# Pairing a minibinder with an exposed strand of an AsnC family regulator

An exposed strand offers backbone hydrogen bonds that almost any partner strand could satisfy, so specificity has to come from the surrounding side chains. This site on a bacterial AsnC family transcriptional regulator sets such a strand beside a helix and loops that mix hydrophobic groups with arginines and lysines. An 86-residue minibinder has to cover the nonpolar surface without stranding the charges. All structures and binding outcomes here are computed, not measured.

Target sequence: MSLSLDEIDLQILSLKQADASVSNADLARQIGMAPSAALERVKKLEQKGVIQQYTARLSADLLGLRLLAFIFIKSSEGLGNATVAKQLAKIPDVLELHHIAGDDCYLVKVRASDPQSLIRLMREKMGKIRGILSTKTTIVLETLKETNQLPVPGTL

Starting binder: GREELIKELESLAEEIAKLFGADVKAEVFFEDGKIKFKITLSFKELNEDGQKMIISVTIALNFDPDDEEELKYLISLLRDFIERLR

The two are predicted to dock like this:
Amino acid sequence: MSLSLDEIDLQILSLKQADASVSNADLARQIGMAPSAALERVKKLEQKGVIQQYTARLSADLLGLRLLAFIFIKSSEGLGNATVAKQLAKIPDVLELHHIAGDDCYLVKVRASDPQSLIRLMREKMGKIRGILSTKTTIVLETLKETNQLPVPGTL
Amino acid sequence: GREELIKELESLAEEIAKLFGADVKAEVFFEDGKIKFKITLSFKELNEDGQKMIISVTIALNFDPDDEEELKYLISLLRDFIERLR
Repeated sequence: MSLSLDEIDLQILSLKQADASVSNADLARQIGMAPSAALERVKKLEQKGVIQQYTARLSADLLGLRLLAFIFIKSSEGLGNATVAKQLAKIPDVLELHHIAGDDCYLVKVRASDPQSLIRLMREKMGKIRGILSTKTTIVLETLKETNQLPVPGTL
Repeated sequence: GREELIKELESLAEEIAKLFGADVKAEVFFEDGKIKFKITLSFKELNEDGQKMIISVTIALNFDPDDEEELKYLISLLRDFIERLR
């Protein structure tokens, strides 16, 4: 009925999420399988879309992206019109874009190098999008936790 | 004392306001049976292409002026924030 993941699948997901560069040989050894069988399992998890991609995590601070902000965006668009969202999604500085419940229509997560860059982003990229009525920006003073890792069921 | 800590907090807020080109506003409000202070840094601008769009950035610091530990924490937080932006 739902996606069926056995205990081996969950072990693979946990190991891959902890270190995606783990060799197939090491992975197979840790889960108690022959290397060819482990590889086949991993390929099936990728085919099913359980593993969506492999990426590197970069340091925003070392790249000079020292400001983190959340911007609430009120739109004049009617229900089902995604023109504002499509334009927001094209802005590289926008790291997350959500259609939210409540009085505001969208919530975006952005990073900028400094206050001037943030204001320029809002004025020059967001301010030119037709259909945006107003924005309300909350500046992150300190990040206490930020992760893309998901809790894998049953692997504790 | 607490008076010196509040002065320092206001000075840091003014420094942050300069970085954003923002206005500083201080308010007193009542919450949970206590008098609390609020320092707000805000910036508003209308859209340049002739459409009226309000762009705002707001940083609000709500604190109890009699809570010395809270004051020290906020001061440290703002100092670290300013240093990260330099």

At the outset, the binder's third strand pairs with target Leu133 to Thr137. Its two helices lie against target Leu67, Pro115, Ile139 and Leu141, and its second strand meets target Ile119 and Arg123. Each mutant is compared with the parent sequence, meaning the best design so far.

## 1. L46I

Binder Leu46, in the second strand, has no consistent contact with the target. The isoleucine mutant is expected to be a stronger binder and becomes the parent sequence.

Ile46 makes no lasting contact either, but binder Asn47 and Gln51 gain hydrogen bonds to the backbone of target Arg123 and Gly131, respectively. The effect looks indirect: a β-branched residue may steady the strand and position its neighbours.

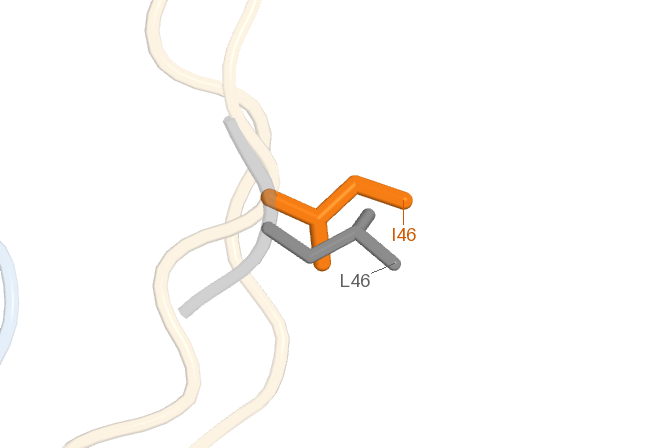
L46I, with no target residue near enough to draw; close-ups show old side chains in gray, new ones in orange and target residues in blue. Dashes in these pictures mark polar contacts in a single prediction; the text counts only contacts that most of the models share.

## 2. N47D

Binder Asn47 rests against target Arg123 and hydrogen-bonds to its backbone. Aspartate is predicted to be tolerated, without a gain, so the parent sequence stays.

Asp47 lets go of the target and binder Gln51 loses contacts, while binder Lys52 finds the backbone of target Gly127. This region seems able to trade one polar contact for another.

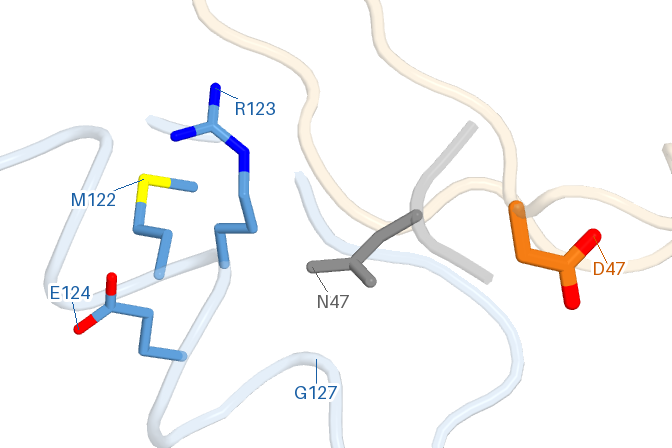
N47D beside target Met122, Arg123, Glu124 and Gly127.

## 3. F20Y/F43M/L85N

Binder Phe20, in the first helix, touches target Leu67, Pro115 and Ile139. Leu85, in the second helix, shares the first two, and Phe43, in the second strand, covers target Ile119. The modelled interaction gets weaker, and the mutant is dropped.

It has no reliable docked position, so new contacts cannot be read. Adding polar groups to a hydrophobic patch while removing an aromatic ring is plausibly costly, but the effects cannot be separated.

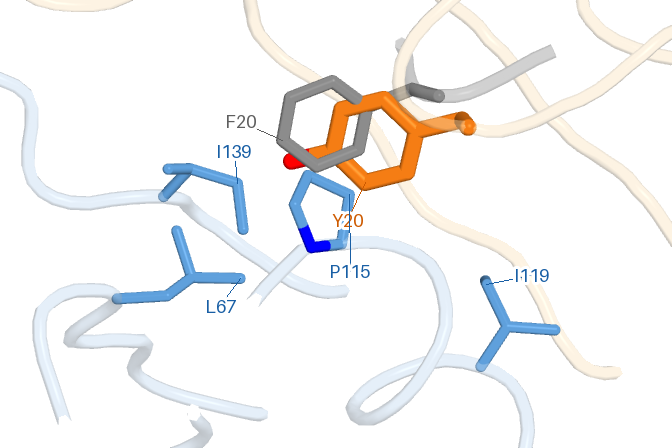
F20Y with target Leu67, Pro115, Ile119 and Ile139.

## 4. L19V/M53V/I55M

Binder Leu19, in the first helix, grazes target Pro115 and Gln116. On the third strand, Met53 contacts target Met126, Gly127 and Ile132, and Ile55 meets target Met122 and Arg123. This mutant is predicted to bind more tightly, and all three substitutions carry forward.

Val19 settles on target Pro115, Val53 keeps Ile132, and Met55 reaches Met122, Met126, Gly127 and Thr135. Binder Phe43 also extends its packing, although Asn47 leaves target Arg123. Moving the flexible methionine along the strand may fill the space beside the target helix better, though no substitution can be credited alone.

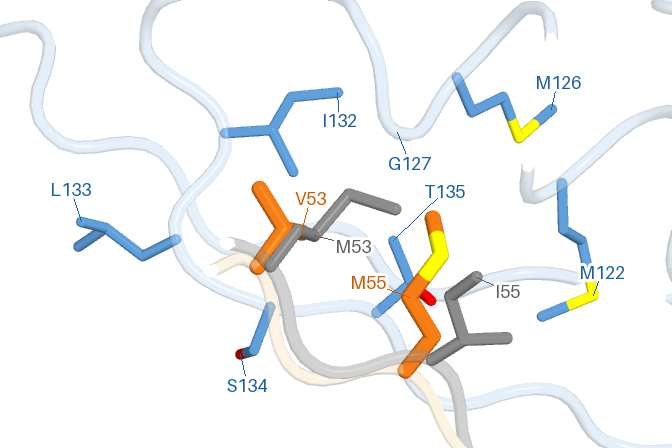
M53V and I55M near target Met122, Met126, Gly127, Ile132 and Thr135.

## 5. F20R/F81W

Binder Phe20 now lies on target Pro115 and Ile139, while Phe81, in the second helix, covers target Leu67, Ile139 and Leu141. The mutant is a far poorer predicted binder and is discarded.

Trp81 still finds target Leu67, Pro115 and Ile139, but Arg20 holds no stable contact, and binder Val19, Leu41 and Ile59 lose packing. A charge in this nonpolar cluster is the likelier culprit.

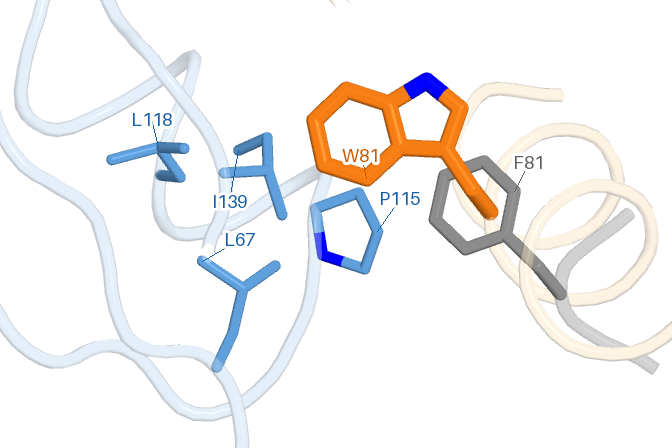
F81W with target Leu67, Pro115, Leu118 and Ile139, the old binder superposed on the new pose.

## 6. R84E

Binder Arg84, late in the second helix, hydrogen-bonds to the backbone of target Leu141. Reversing its charge leaves the modelled interaction about the same, and Arg84 stays.

Glu84 only brushes target Arg66. The original hydrogen bond probably contributes little, as is common where water competes for the same groups.

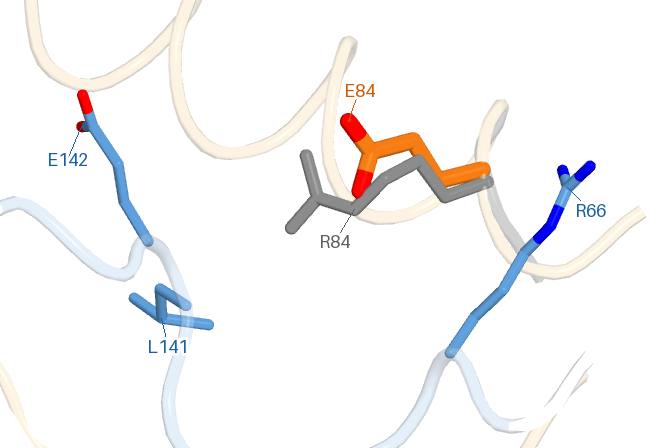
R84E near target Arg66, Leu141 and Glu142.

## 7. I54Y/L85M

Binder Ile54 pairs through its backbone with target Leu133 and Thr135, and Leu85 sits on target Leu67 and Pro115. The pair of substitutions is predicted to be advantageous and enters the parent sequence.

Tyr54 preserves the strand pairing, while Met85 keeps the leucine's partners and adds target Arg66. Methionine's longer reach is the visible difference, though the tyrosine could also contribute.

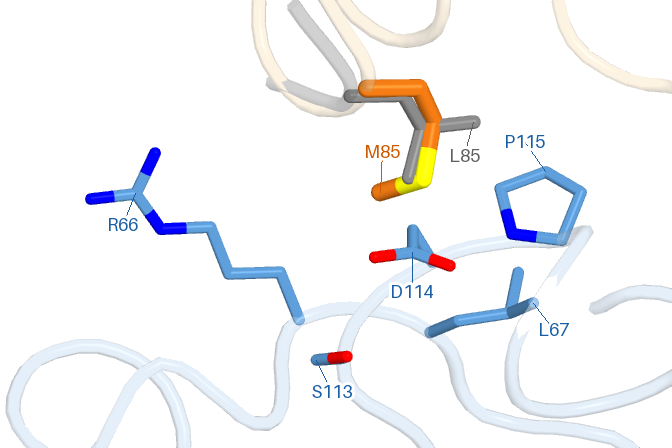
L85M against target Arg66, Leu67, Asp114 and Pro115.

## 8. E48R/V57I/L77I

Binder Glu48, in a loop, hardly reaches target Lys128. Val57, on the third strand, contacts target Met122, Thr137 and Ile139, and Leu77, in the second helix, meets target Leu141 and Glu142. Predicted binding is essentially unchanged, so none is kept.

Both isoleucines retain their predecessors' partners, suggesting some latitude in aliphatic shape. Arg48 lies against target Lys128 and forms a backbone hydrogen bond with it, to no net benefit.

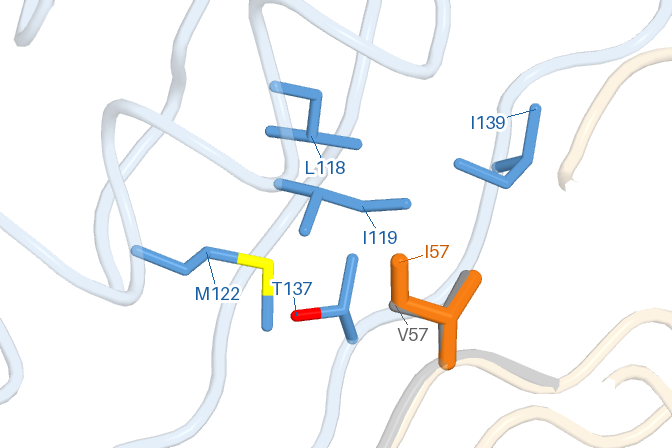
V57I among target Ile119, Met122, Thr137 and Ile139.

## 9. E45K/E48R/L78T

Binder Glu45, in the second strand, forms salt bridges with target Arg123 and Lys128. Glu48 only skims Lys128, and Leu78, in the second helix, skims target Leu141. This combination is expected to be a much weaker binder and is set aside.

No dependable pose emerges. Since E48R was tolerated in mutant 8, suspicion falls on Lys45, which would face positive charges where the glutamate complemented them. Arg48 could compound that repulsion, and a cost from Thr78 cannot be excluded.

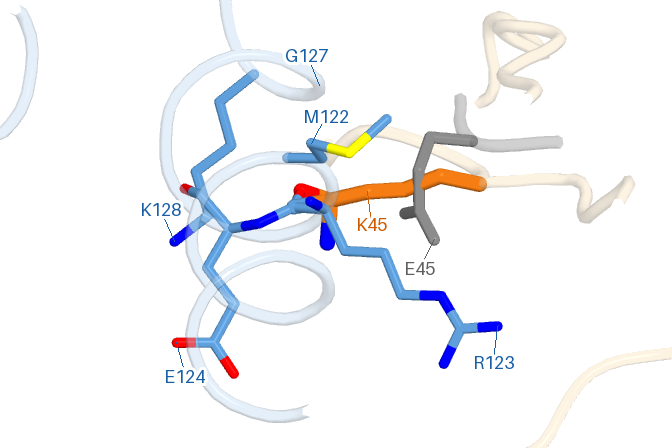
E45K beside target Arg123, Gly127 and Lys128.

## 10. I59V/M85L

Binder Ile59, on the third strand, touches target Ile139, and Met85 spans target Arg66, Leu67 and Pro115. The mutant is predicted to bind more weakly, leaving the parent sequence in place.

Val59 still reaches Ile139, but Leu85 gives up Arg66. Together with mutant 7, this suggests that methionine suits position 85, although the smaller valine may also pack less fully.

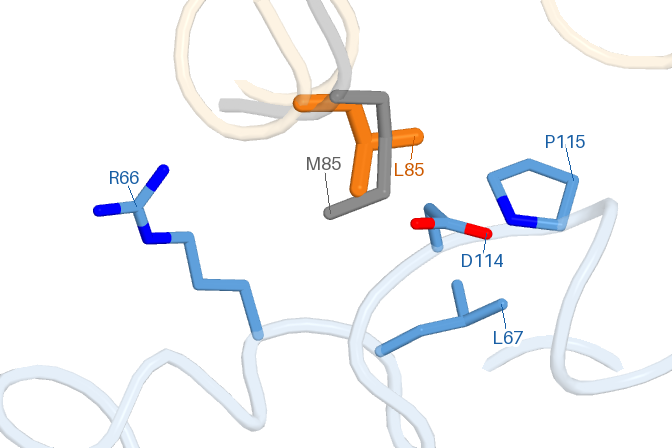
M85L with target Arg66, Leu67, Asp114 and Pro115.

## 11. D49A/L77V/F81W

Binder Asp49, in a loop, makes a salt bridge with target Arg130. Leu77 contacts target Leu141 and Glu142, and Phe81 covers target Leu67, Ile139 and Leu141. The modelled interaction gets stronger, and this mutant becomes the parent sequence.

Ala49 stays against Arg130 without the salt bridge, Val77 keeps its partners, and Trp81 exchanges Leu67 for Pro115. Binder Glu48 gains a backbone hydrogen bond with target Lys128. The smaller valine may make room for the indole. Tryptophan is evidently acceptable here, which points further toward Arg20 as the trouble in mutant 5.

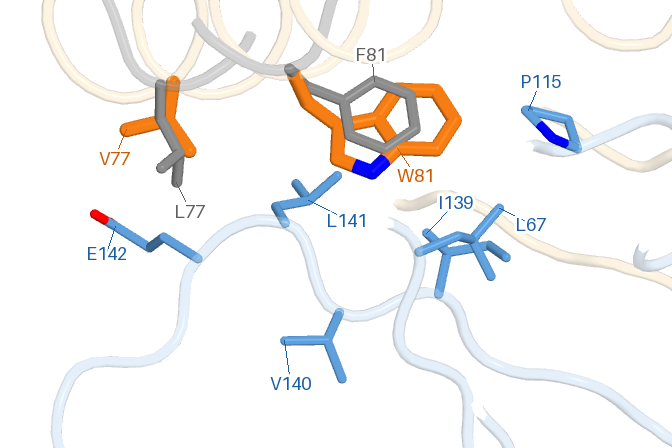
F81W and L77V with target Leu67, Pro115, Ile139, Leu141 and Glu142.

## 12. N47Q

Binder Asn47 now leans on target Lys128. Lengthening it to glutamine is predicted to be damaging, so asparagine remains.

Gln47 hydrogen-bonds to the backbone of target Gly127 and Ile129, but binder Glu48 loses its bond to Lys128 and Ala49 leaves Arg130. The longer side chain seems to make its own contacts at the expense of the adjoining loop.

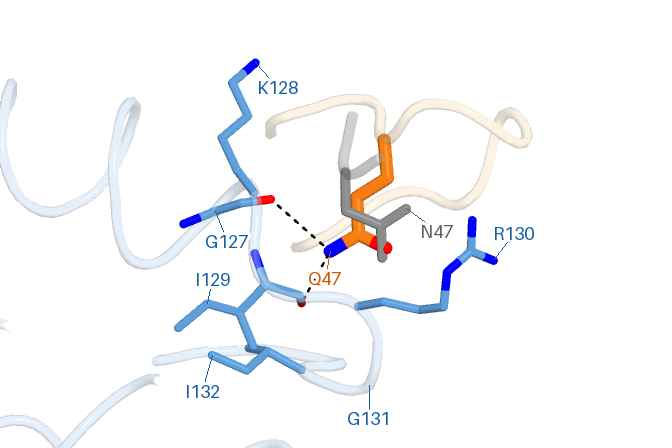
N47Q along target Gly127, Lys128, Ile129 and Arg130.

## 13. E48K/Y54F

Binder Glu48 bonds to target Lys128, and Tyr54 to target Leu133 and Thr135, both backbone to backbone. The mutant is neither a better nor a poorer predicted binder and is not adopted.

Those bonds all survive, and Lys48 adds packing against Lys128. Neither the charge at 48 nor the hydroxyl at 54 appears important, as befits positions that work through the main chain.

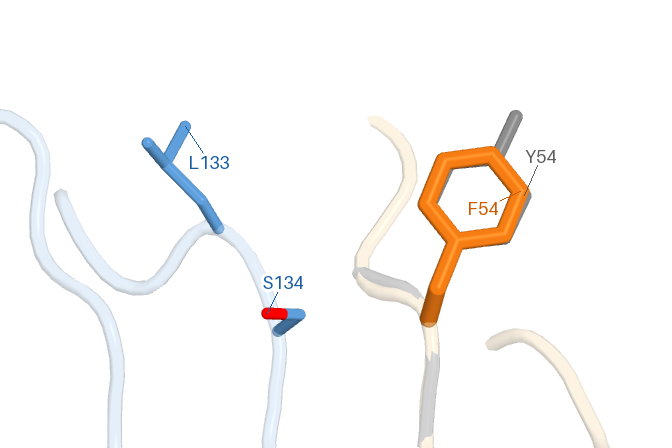
Y54F next to target Leu133 and Ser134.

## 14. F43Y/N47Y/S56E

Binder Phe43 packs against target Ile119, Met122 and Arg123, Asn47 touches target Lys128, and Ser56 pairs with the backbone of target Thr135 and Thr137. The modelled interaction gets much weaker, and the substitutions are rejected.

Glu56 maintains the pairing and touches target Lys136. However, Tyr43 retains only Arg123, Tyr47 scarcely meets Arg130, and binder Glu45 loses its salt bridges. The tyrosines may displace the second strand from the target helix.

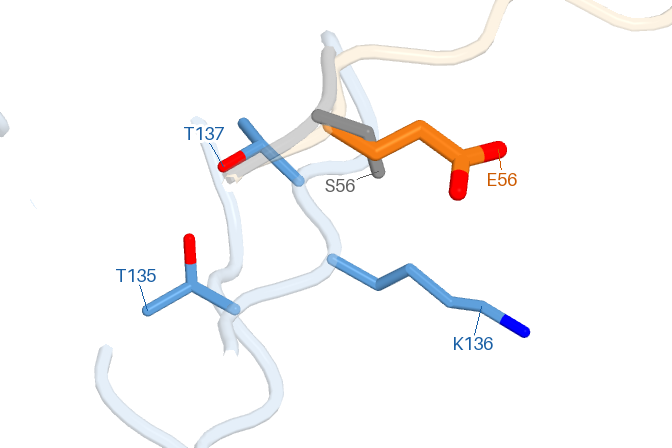
S56E opposite target Thr135, Lys136 and Thr137.

## 15. N47D/S56T/T58E

Binder Asn47 contacts target Lys128, while Ser56 and Thr58 pair with the target strand at Thr135 and Thr137. These substitutions are predicted to be tolerated but bring no advantage, so the parent sequence stands.

The pairing persists, Asp47 touches target Lys128 and Arg130, and Glu58 forms a salt bridge with target Lys136. Binder Arg84 loses a hydrogen bond to target Arg66. A surface ion pair may barely repay the cost of shedding water.

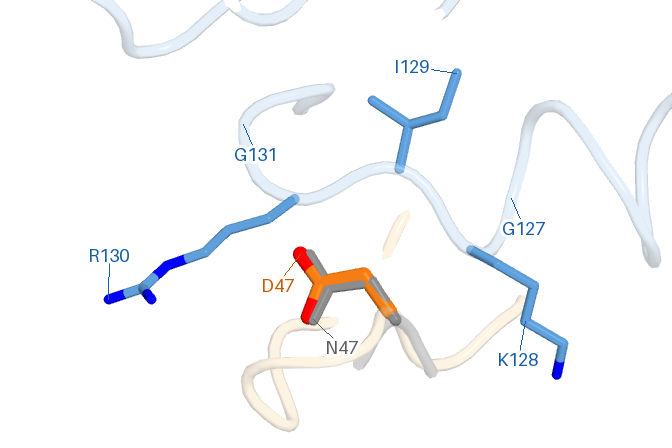
N47D near target Gly127, Lys128 and Arg130.

## 16. F43W/N47W/M55V

Binder Phe43 covers target Ile119, Met122 and Arg123, Asn47 meets target Lys128, and Met55 lies on target Met122 and Met126. The mutant is predicted to bind far more weakly and is not pursued.

Trp47 moves onto target Met122, Met126, Gly127 and Ile132, while Val55 nearly loses touch and Trp43 keeps only Ile119. The binder loop forms new backbone bonds, but Glu45 loses its salt bridge to target Lys128. The bulky rings apparently rearrange the interface without making up for the original fit.

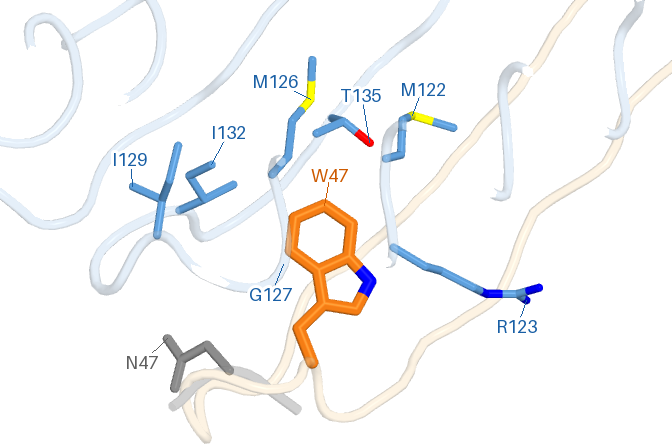
N47W among target Met122, Met126, Gly127 and Ile132.

## 17. F20W/I46L/M85R

Binder Phe20 contacts target Pro115, Ile119 and Ile139, Ile46 grazes target Gly127 and Lys128, and Met85 covers target Arg66, Leu67 and Pro115. The combination is predicted to be severely damaging, and the parent sequence is retained.

Trp20 adds target Leu67 and Leu118, Leu46 hydrogen-bonds to Lys128, and Arg85 bonds to the backbone of Arg66. Yet both Arg85 and binder Trp81 lose target Pro115. Crowding by a second indole, a charge beside Arg66 and the reversal of L46I could each contribute.

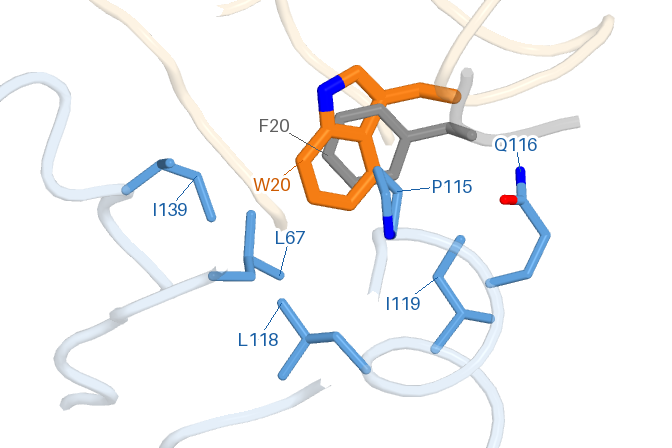
F20W with target Leu67, Pro115, Leu118, Ile119 and Ile139.

## What this target wants from a binder

The best design is mutant 11, which carries L19V/L46I/D49A/M53V/I54Y/I55M/L77V/F81W/L85M. It is expected to be a much stronger binder than the starting design, and its interface is modelled with confidence.

Final binder: GREELIKELESLAEEIAKVFGADVKAEVFFEDGKIKFKITLSFKEINEAGQKVYMSVTIALNFDPDDEEELKYLISVLRDWIERMR

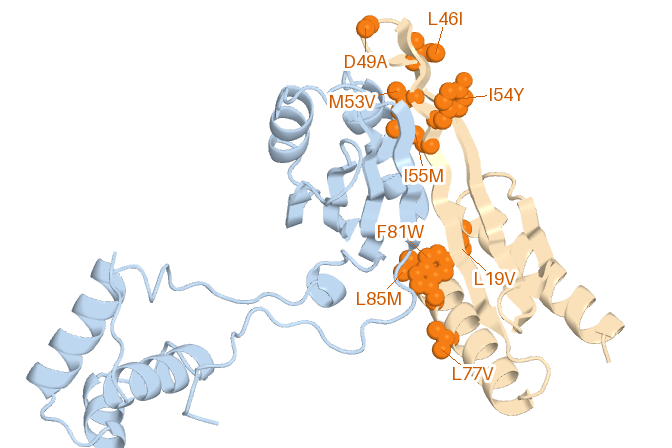
The final complex, with the target in pale blue, the binder in pale orange and side chains that differ from the start as orange spheres.

The predictions favor a strand whose backbone, at binder positions 54, 56 and 58, pairs with target Leu133 to Thr137, with some freedom in those side chains. The alternating positions supply hydrophobic packing: valine at 53, methionine at 55, valine or isoleucine at 57 and isoleucine at 59.

Around target Leu67, Pro115, Ile139 and Leu141, they favor a nonpolar cluster of binder Phe20, Trp81 and Met85, edged by Val19 and Val77. Against the target helix, they favor binder Phe43 for packing and Glu45 to meet target Arg123 and Lys128, followed by isoleucine at 46 and a short polar residue at 47. Binder positions 48 and 84 accept either charge.

The substitutions to avoid, mostly judged in combination, are polar or charged groups at 20 and 85, larger rings at 20 and 43, a positive charge at 45 and longer side chains at 47. Extra peripheral hydrogen bonds and salt bridges do not reliably improve predicted binding, so they should not come at the cost of the hydrophobic fit.